# Tuning a minibinder against a PAS domain protein

The target is a PAS domain-containing protein from an Acidobacteriota bacterium, and the binder is a helical protein of 83 residues.

Target sequence: MADPLPTKDEAIARLEAFQVRLDEAKKLGRAAYDQLFDAAPAGVALHEIDARGRVTRVNARELEILGRRLDELIGKPVWQFSVMKEASERAVEKKLAGGGLRPFVRTLARADEAAITAAFVERYLRNARDEIVGIRTTFMPITGT

Starting binder: SMEEFEGLSKEELEKLVEELQELVQQIIKELGLEDSKSIGALFLEFDNNVEYYIDNNMDPEELLDYMIAFVRAVIKLMEKELQ

The two are predicted to dock like this:
Amino acid sequence: MADPLPTKDEAIARLEAFQVRLDEAKKLGRAAYDQLFDAAPAGVALHEIDARGRVTRVNARELEILGRRLDELIGKPVWQFSVMKEASERAVEKKLAGGGLRPFVRTLARADEAAITAAFVERYLRNARDEIVGIRTTFMPITGT
Amino acid sequence: SMEEFEGLSKEELEKLVEELQELVQQIIKELGLEDSKSIGALFLEFDNNVEYYIDNNMDPEELLDYMIAFVRAVIKLMEKELQ
Repeated sequence: MADPLPTKDEAIARLEAFQVRLDEAKKLGRAAYDQLFDAAPAGVALHEIDARGRVTRVNARELEILGRRLDELIGKPVWQFSVMKEASERAVEKKLAGGGLRPFVRTLARADEAAITAAFVERYLRNARDEIVGIRTTFMPITGT
Repeated sequence: SMEEFEGLSKEELEKLVEELQELVQQIIKELGLEDSKSIGALFLEFDNNVEYYIDNNMDPEELLDYMIAFVRAVIKLMEKELQ
């Protein structure tokens, strides 16, 4: 992608809009959801975690942004990929316990150990009984300006 | 303990955050790490999250936990970059 990185507020607005599109696609059925999940806009990373905080699904954009292979993320605690692992782990635990979801900023470690700061927007994944079973996360790198 | 931060005003929390940033920046300067991209990325994250906390009146305990994690992460990066 040759476009300049968004500010935090620009990124959050785009990620919120995309999360709404994902919610609508999910109502249409699994095929629509999977298509949108896999074909997310350039620069929009997307993953899901289960109720234990482990990565269950990742799109290609996230792999590109992190410079990582799928097998390096699937099954792993999602906080392993944050520079601030303890803060990430505690935040994930609180969210999975029903503490609420708000946009946030986190610094991720690429496989080459370079740090990438990104804005994040999330939605709960719920089962038929409306219980939290995971979180769907979108993120994109941001600029300081 | 977390109970020590109960009752702090928004202005008092903002001052604590500013004091922490100044201290960490001073240590970074003394160690010659002002140009570290990884440390800079952490400061970008920290600045944006503190702004969000202030704008959304997040729980002071969450801010404290975050500030502690930030200091630990900067120290870890300093150690790595000085090796």

Every structure and binding change here comes from a prediction model, with nothing measured at the bench.

The starting binder meets the target with two helices. Helix 3 lies along the target strand carrying V105, R106 and T107, making hydrogen bonds through A41, E45 and N49. Helix 4 faces the target's V83–M84 loop and the helix after it.

Each candidate is compared with the baseline, the best design so far. Its replacements carry forward only if it becomes the new baseline.

## Helix 3 and the target's strand

What do A41N, E45V and L77V do together? The binder's A41 hydrogen-bonds through its backbone to target T107 and T117, and L77 grazes target V83. Binder E45 forms a salt bridge with target R106 and hydrogen-bonds to T107, including its backbone.

Prediction: This candidate is much less likely to bind, by the model, and has no reliable placement. Valine cannot make glutamate's side-chain hydrogen bonds, a plausible cause, though the three effects cannot be separated.

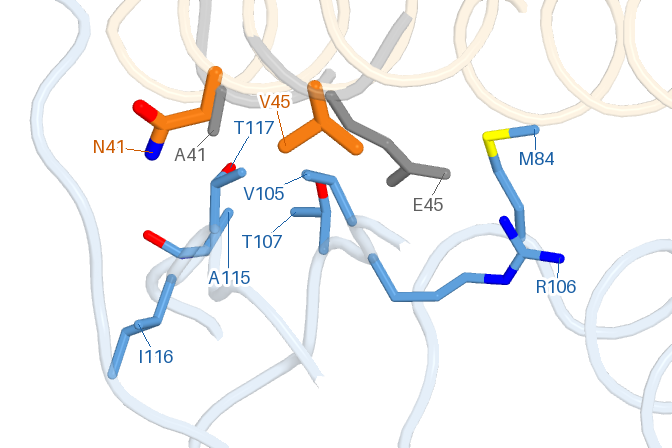
E45V and A41N on the baseline's pose near target R106, T107 and T117, with old side chains gray, new ones orange and target residues blue. Throughout, dashed lines are the polar contacts of just the one model drawn; the text follows the consensus of the predictions, so the two can differ.

How about E45T with F70W? Binder E45 holds target R106 and T107, while F70, on helix 4, brushes target M84.

Prediction: The pair is computed to be unfavorable, with an uncertain pose. Threonine can hydrogen-bond, but it is uncharged and probably too short to stand in for glutamate.

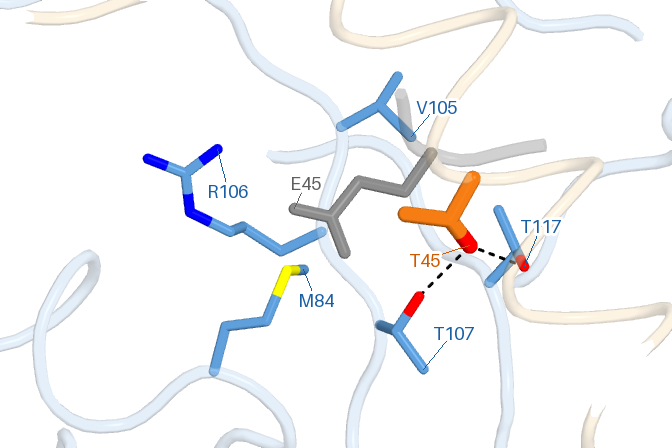
E45T beside target V105, R106 and T107.

What happens with N49Q, A69V and F70I? Binder N49 hydrogen-bonds to the backbone of target V105. A69 lightly touches target M84, A87 and R90, and F70 skims M84.

Prediction: By the model, binding is far less likely, and no dependable pose emerges. Glutamine's extra carbon may misplace the amide, while valine and isoleucine, both branched near the backbone, may strain helix 4.

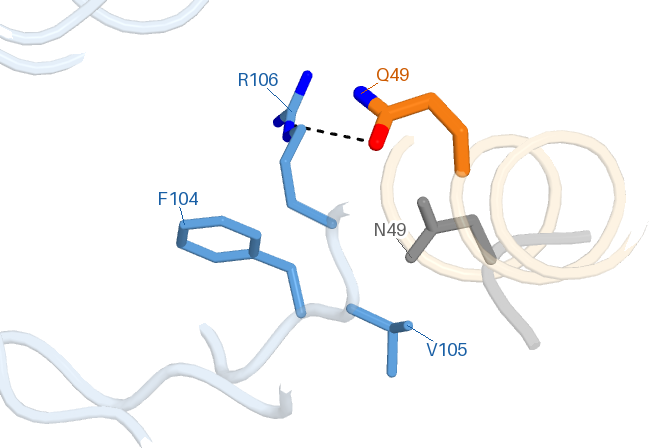
N49Q beside target F104, V105 and R106.

What if L44I is paired with E45D? Binder L44 rests against target T117 and G144, next to E45 and its bonds to R106 and T107.

Prediction: These replacements are computed to be strongly unfavorable, leaving the placement unresolved. Aspartate keeps the charge but is one carbon shorter, which suggests that reach matters, although isoleucine may contribute.

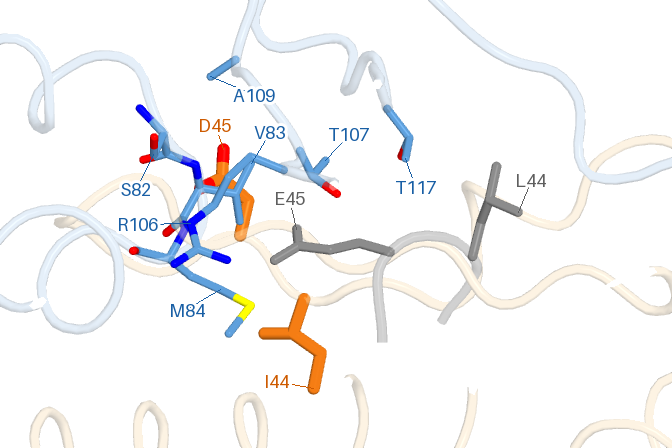
E45D and L44I on the baseline's pose, with target V83, M84, R106 and T107.

How do L44A, N48D and F70T fare? Binder L44 covers target T117 and G144, N48 lies against target K8 and V105, and F70 just reaches M84.

Prediction: The candidate is far less likely to bind, by the model, which cannot place it convincingly. Aspartate could in principle pair with K8, but shrinking two hydrophobic side chains may cost more.

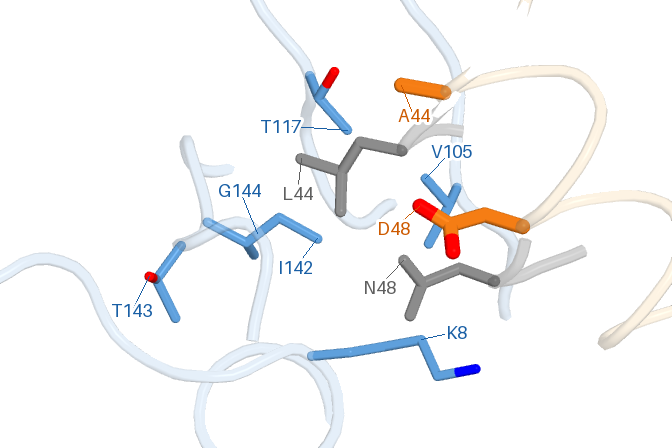
N48D and L44A near target K8, V105, T117 and G144.

And A41V with E45D? In the baseline, both binder residues hydrogen-bond to target T107, with A41 also bonding to T117.

Prediction: The combination is computed to be highly unfavorable, and its pose is unreliable. Besides shortening the acid, it may crowd a spot where the binder's backbone comes close to the target.

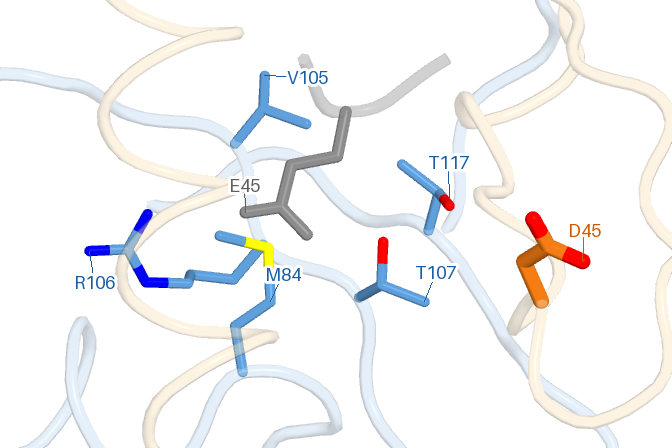
E45D on the baseline's pose, facing target R106, T107 and T117.

## The ends of helix 3 and the face of helix 4

What follows from S38P, N49R and Y52R? Binder S38 grazes target E113 and A115, N49 bonds to the V105 backbone, and Y52 leans on target R102.

Prediction: Binding becomes much less likely, by the model, with no settled arrangement. The new arginines may be repelled by target R102 and R106, and proline could disturb helix 3.

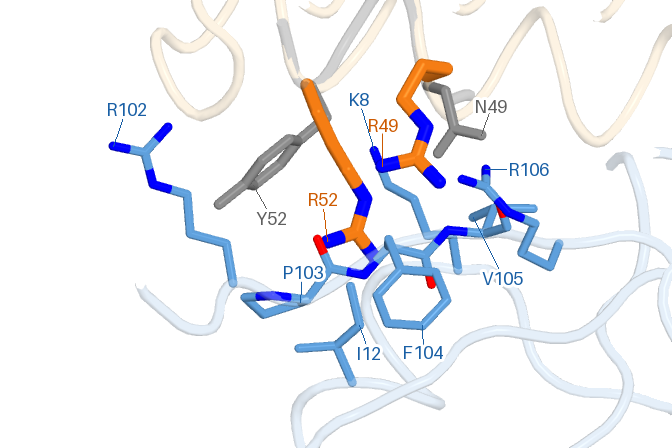
N49R and Y52R on the baseline's pose, near target R102, V105 and R106.

What about N49H, E62L and R72F? Binder N49 bonds to target V105, E62 skims target K94, and R72 forms a salt bridge with target E86.

Prediction: The set is computed to be very unfavorable and yields no trustworthy pose. Two charges facing opposite charges become hydrophobic, and histidine may not reproduce asparagine's hydrogen bond.

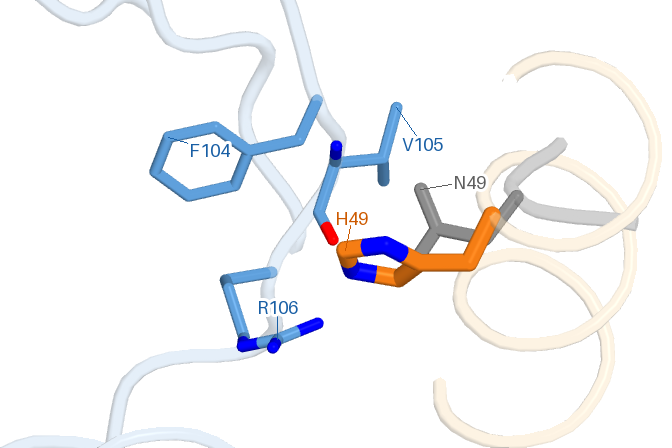
N49H on the baseline's pose, beside target F104, V105 and R106.

Where do A41Y, E51Y and Y66Q lead? Binder A41 sits by target T107 and T117, E51 has no consistent partner, and Y66 presses on target M84.

Prediction: By the model, this candidate is much less likely to bind, and its position is uncertain. Tyrosine may be too large at 41, while glutamine at 66 takes an aromatic surface away from M84.

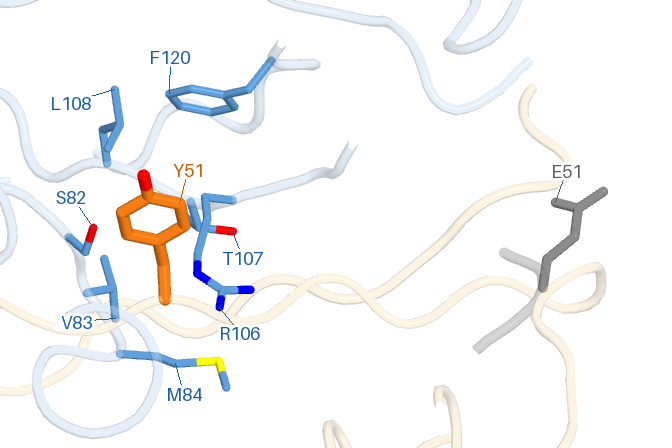
E51Y on the baseline's pose, with target V83, M84, R106 and T107.

What is the effect of L44V, E45R and M58L? Binder L44 contacts target T117 and G144, E45 pairs with R106, and M58, in a loop, brushes target R102.

Prediction: The trio is computed to be strongly unfavorable, without a credible pose. Reversing the charge opposite R106 is a likely contributor. The starting design is still the baseline.

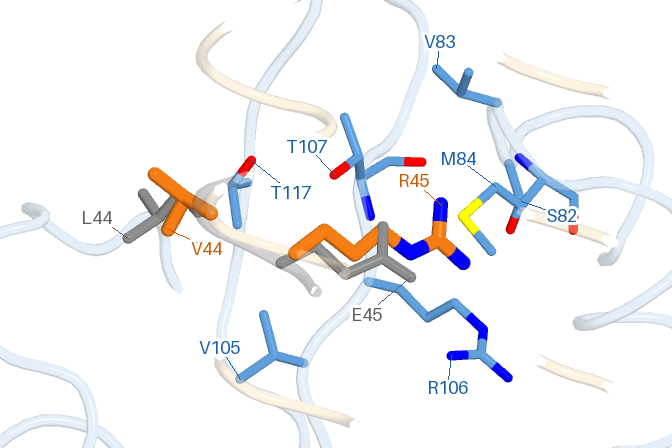
E45R and L44V on the baseline's pose, near target R106, T107 and T117.

## Around the target's V83–M84 loop

How do L42V, D65Y and A69S play out? Binder L42 nestles against target V83, M84 and T107. D65 only skims target R90, and A69 lightly touches M84, A87 and R90.

Prediction: This candidate is far more likely to bind, by the model, and becomes the baseline. V42 keeps leucine's partners, Y65 lies against R90, and S69 hydrogen-bonds to the A87 backbone. Elsewhere, binder S38 gains a hydrogen bond to the backbone of target A115, A41 reaches target I116 and E45 meets M84, while binder K80 loses its salt bridge with target E113. A smaller residue at 42 may let the helices settle as helix 4 adds contacts, but the credit belongs to all three together.

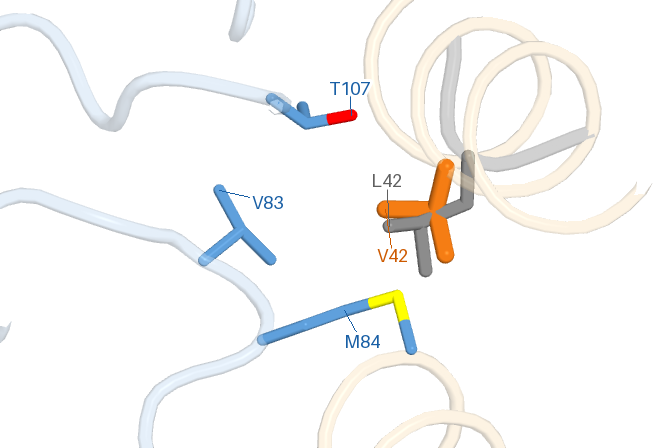
L42V against target V83, M84 and T107.

What do F46S and F70Y do to this baseline? Binder F46 has no lasting contact with the target, and F70 grazes target M84.

Prediction: The pair is computed to be highly unfavorable, with no reliable docking. Target contacts do not explain this. The phenylalanines may support the binder's own core, which more polar side chains would weaken.

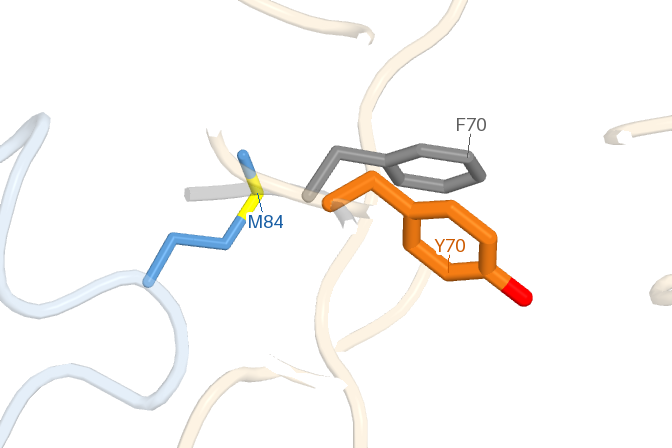
F70Y on the baseline's pose, next to target M84.

## Back along helix 3

What comes of L44V with E45L? Binder L44 rests on target T117 and G144. E45 now touches target M84 as well as V105, and retains its bonds to R106 and T107.

Prediction: Binding is much less likely, by the model, and the pose is undetermined. Leucine offers hydrophobic surface but no polar tip for T107, and valine may cover T117 less well.

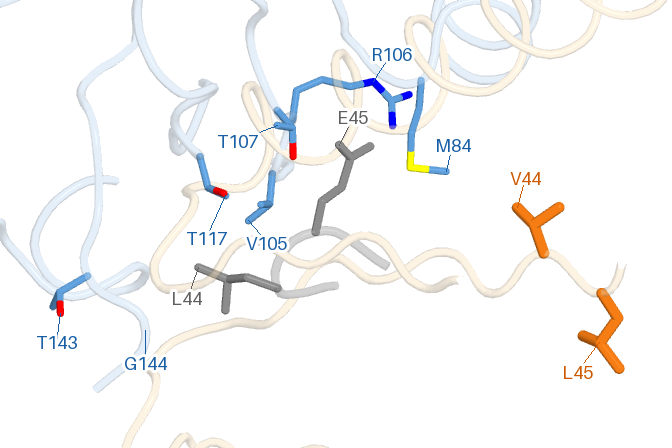
E45L and L44V on the baseline's pose, near target M84, R106, T107 and T117.

How does E45D combine with R72K? Binder E45 bonds to target R106 and T107, while R72 only brushes target E86 in this baseline.

Prediction: Although both charges are preserved, the change is computed to be strongly unfavorable, with no convincing placement. Aspartate has now fared poorly alongside different companions, which points toward its shorter reach.

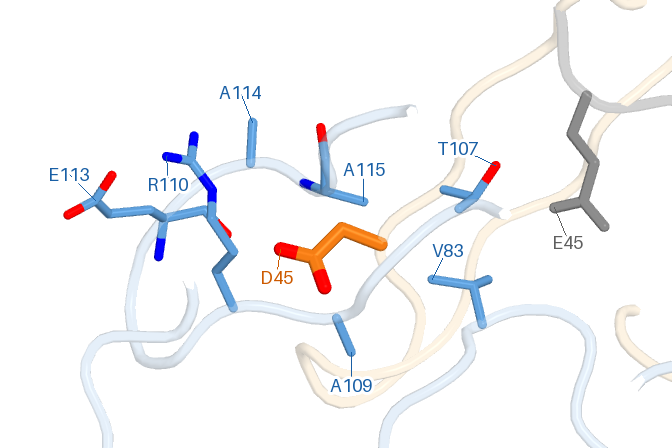
E45D on the baseline's pose, with target V83, T107 and A109.

What about E45F with E62D? Binder E45 lies among target M84, V105, R106 and T107, and E62 now forms a salt bridge with target K94.

Prediction: The candidate is far less likely to bind, by the model, and its pose shifts. F45 finds no consistent partner, and the hydrogen bonds from binder S38 to A115 and A41 to T107 disappear. D62 bridges to both R90 and K94, and binder G32, L33 and Y53 meet target K8, V105 and V83, respectively. These additions apparently cannot make up for the lost bonds around T107.

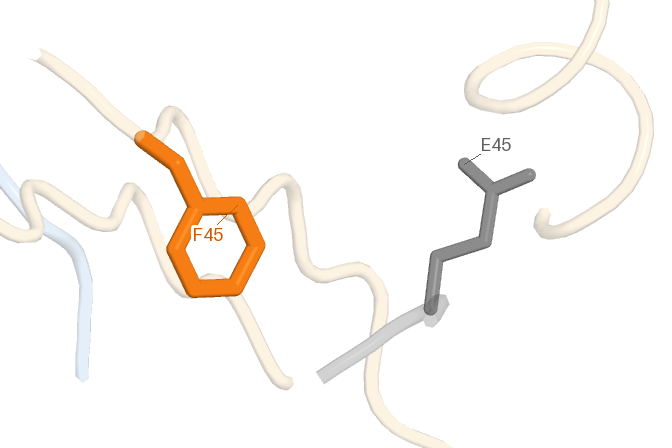
E45F with the baseline binder laid onto the candidate's pose, and no target residue close enough to draw.

What happens with N48S and A73G? Binder N48 hydrogen-bonds to target K8 and touches V105, while A73 sits against target V83 and M84.

Prediction: The pair is computed to be favorable, and both replacements are kept. S48 still touches V105 and bonds to K8 through its backbone. G73 only grazes V83, but binder F70 now rests firmly on M84. Smaller side chains may allow a closer fit, though neither is tested alone.

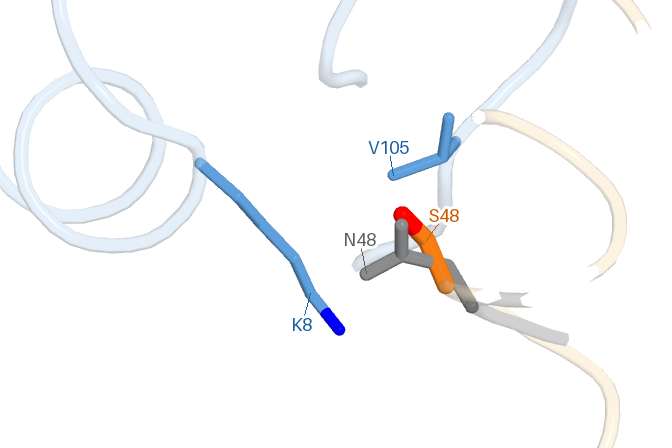
N48S beside target K8 and V105.

## The whole interface

The best design carries L42V, N48S, D65Y, A69S and A73G. By the model, it is far more likely to bind than the start, and its interface is confidently predicted.

Final binder: SMEEFEGLSKEELEKLVEELQELVQQIIKELGLEDSKSIGAVFLEFDSNVEYYIDNNMDPEELLYYMISFVRGVIKLMEKELQ

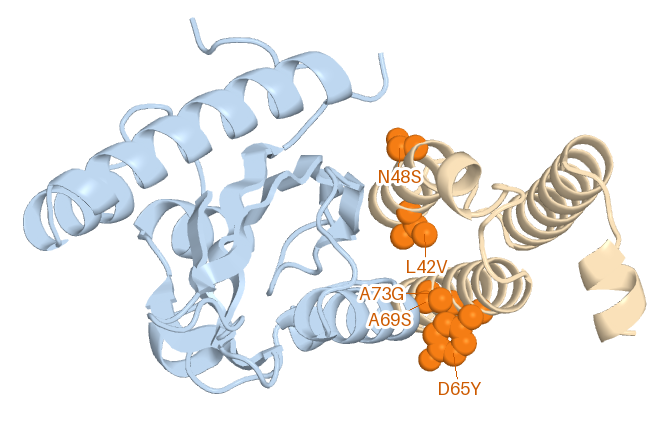
The final complex, with the target pale blue, the binder pale orange and side chains that differ from the start as orange spheres.

Along the target's strand, the predictions favor glutamate at binder position 45, alanine at 41, leucine at 44 and asparagine at 49. Every candidate changing any of these loses ground, though always with other replacements present. E45 seems to need its length and its hydrogen bonds to T107, since its salt bridge with R106 is absent from the best design.

Around target V83 and M84, the favored surface is hydrophobic, supplied by binder V42, Y66, F70 and L77. The target's adjoining helix suits more polar partners: binder E61 and E62 for R90 and K94, Y65 against R90, and S69 and R72 for E86, with S69 also bonding to the A87 backbone. Small residues at binder positions 48 and 73 are favored as a pair.

The predictions argue against shortening E45, removing its polar tip or reversing its charge. More tentatively, they discourage bulk at 41, added arginines facing target R102 and R106, and replacing binder F46 or F70, even where target contact looks slight.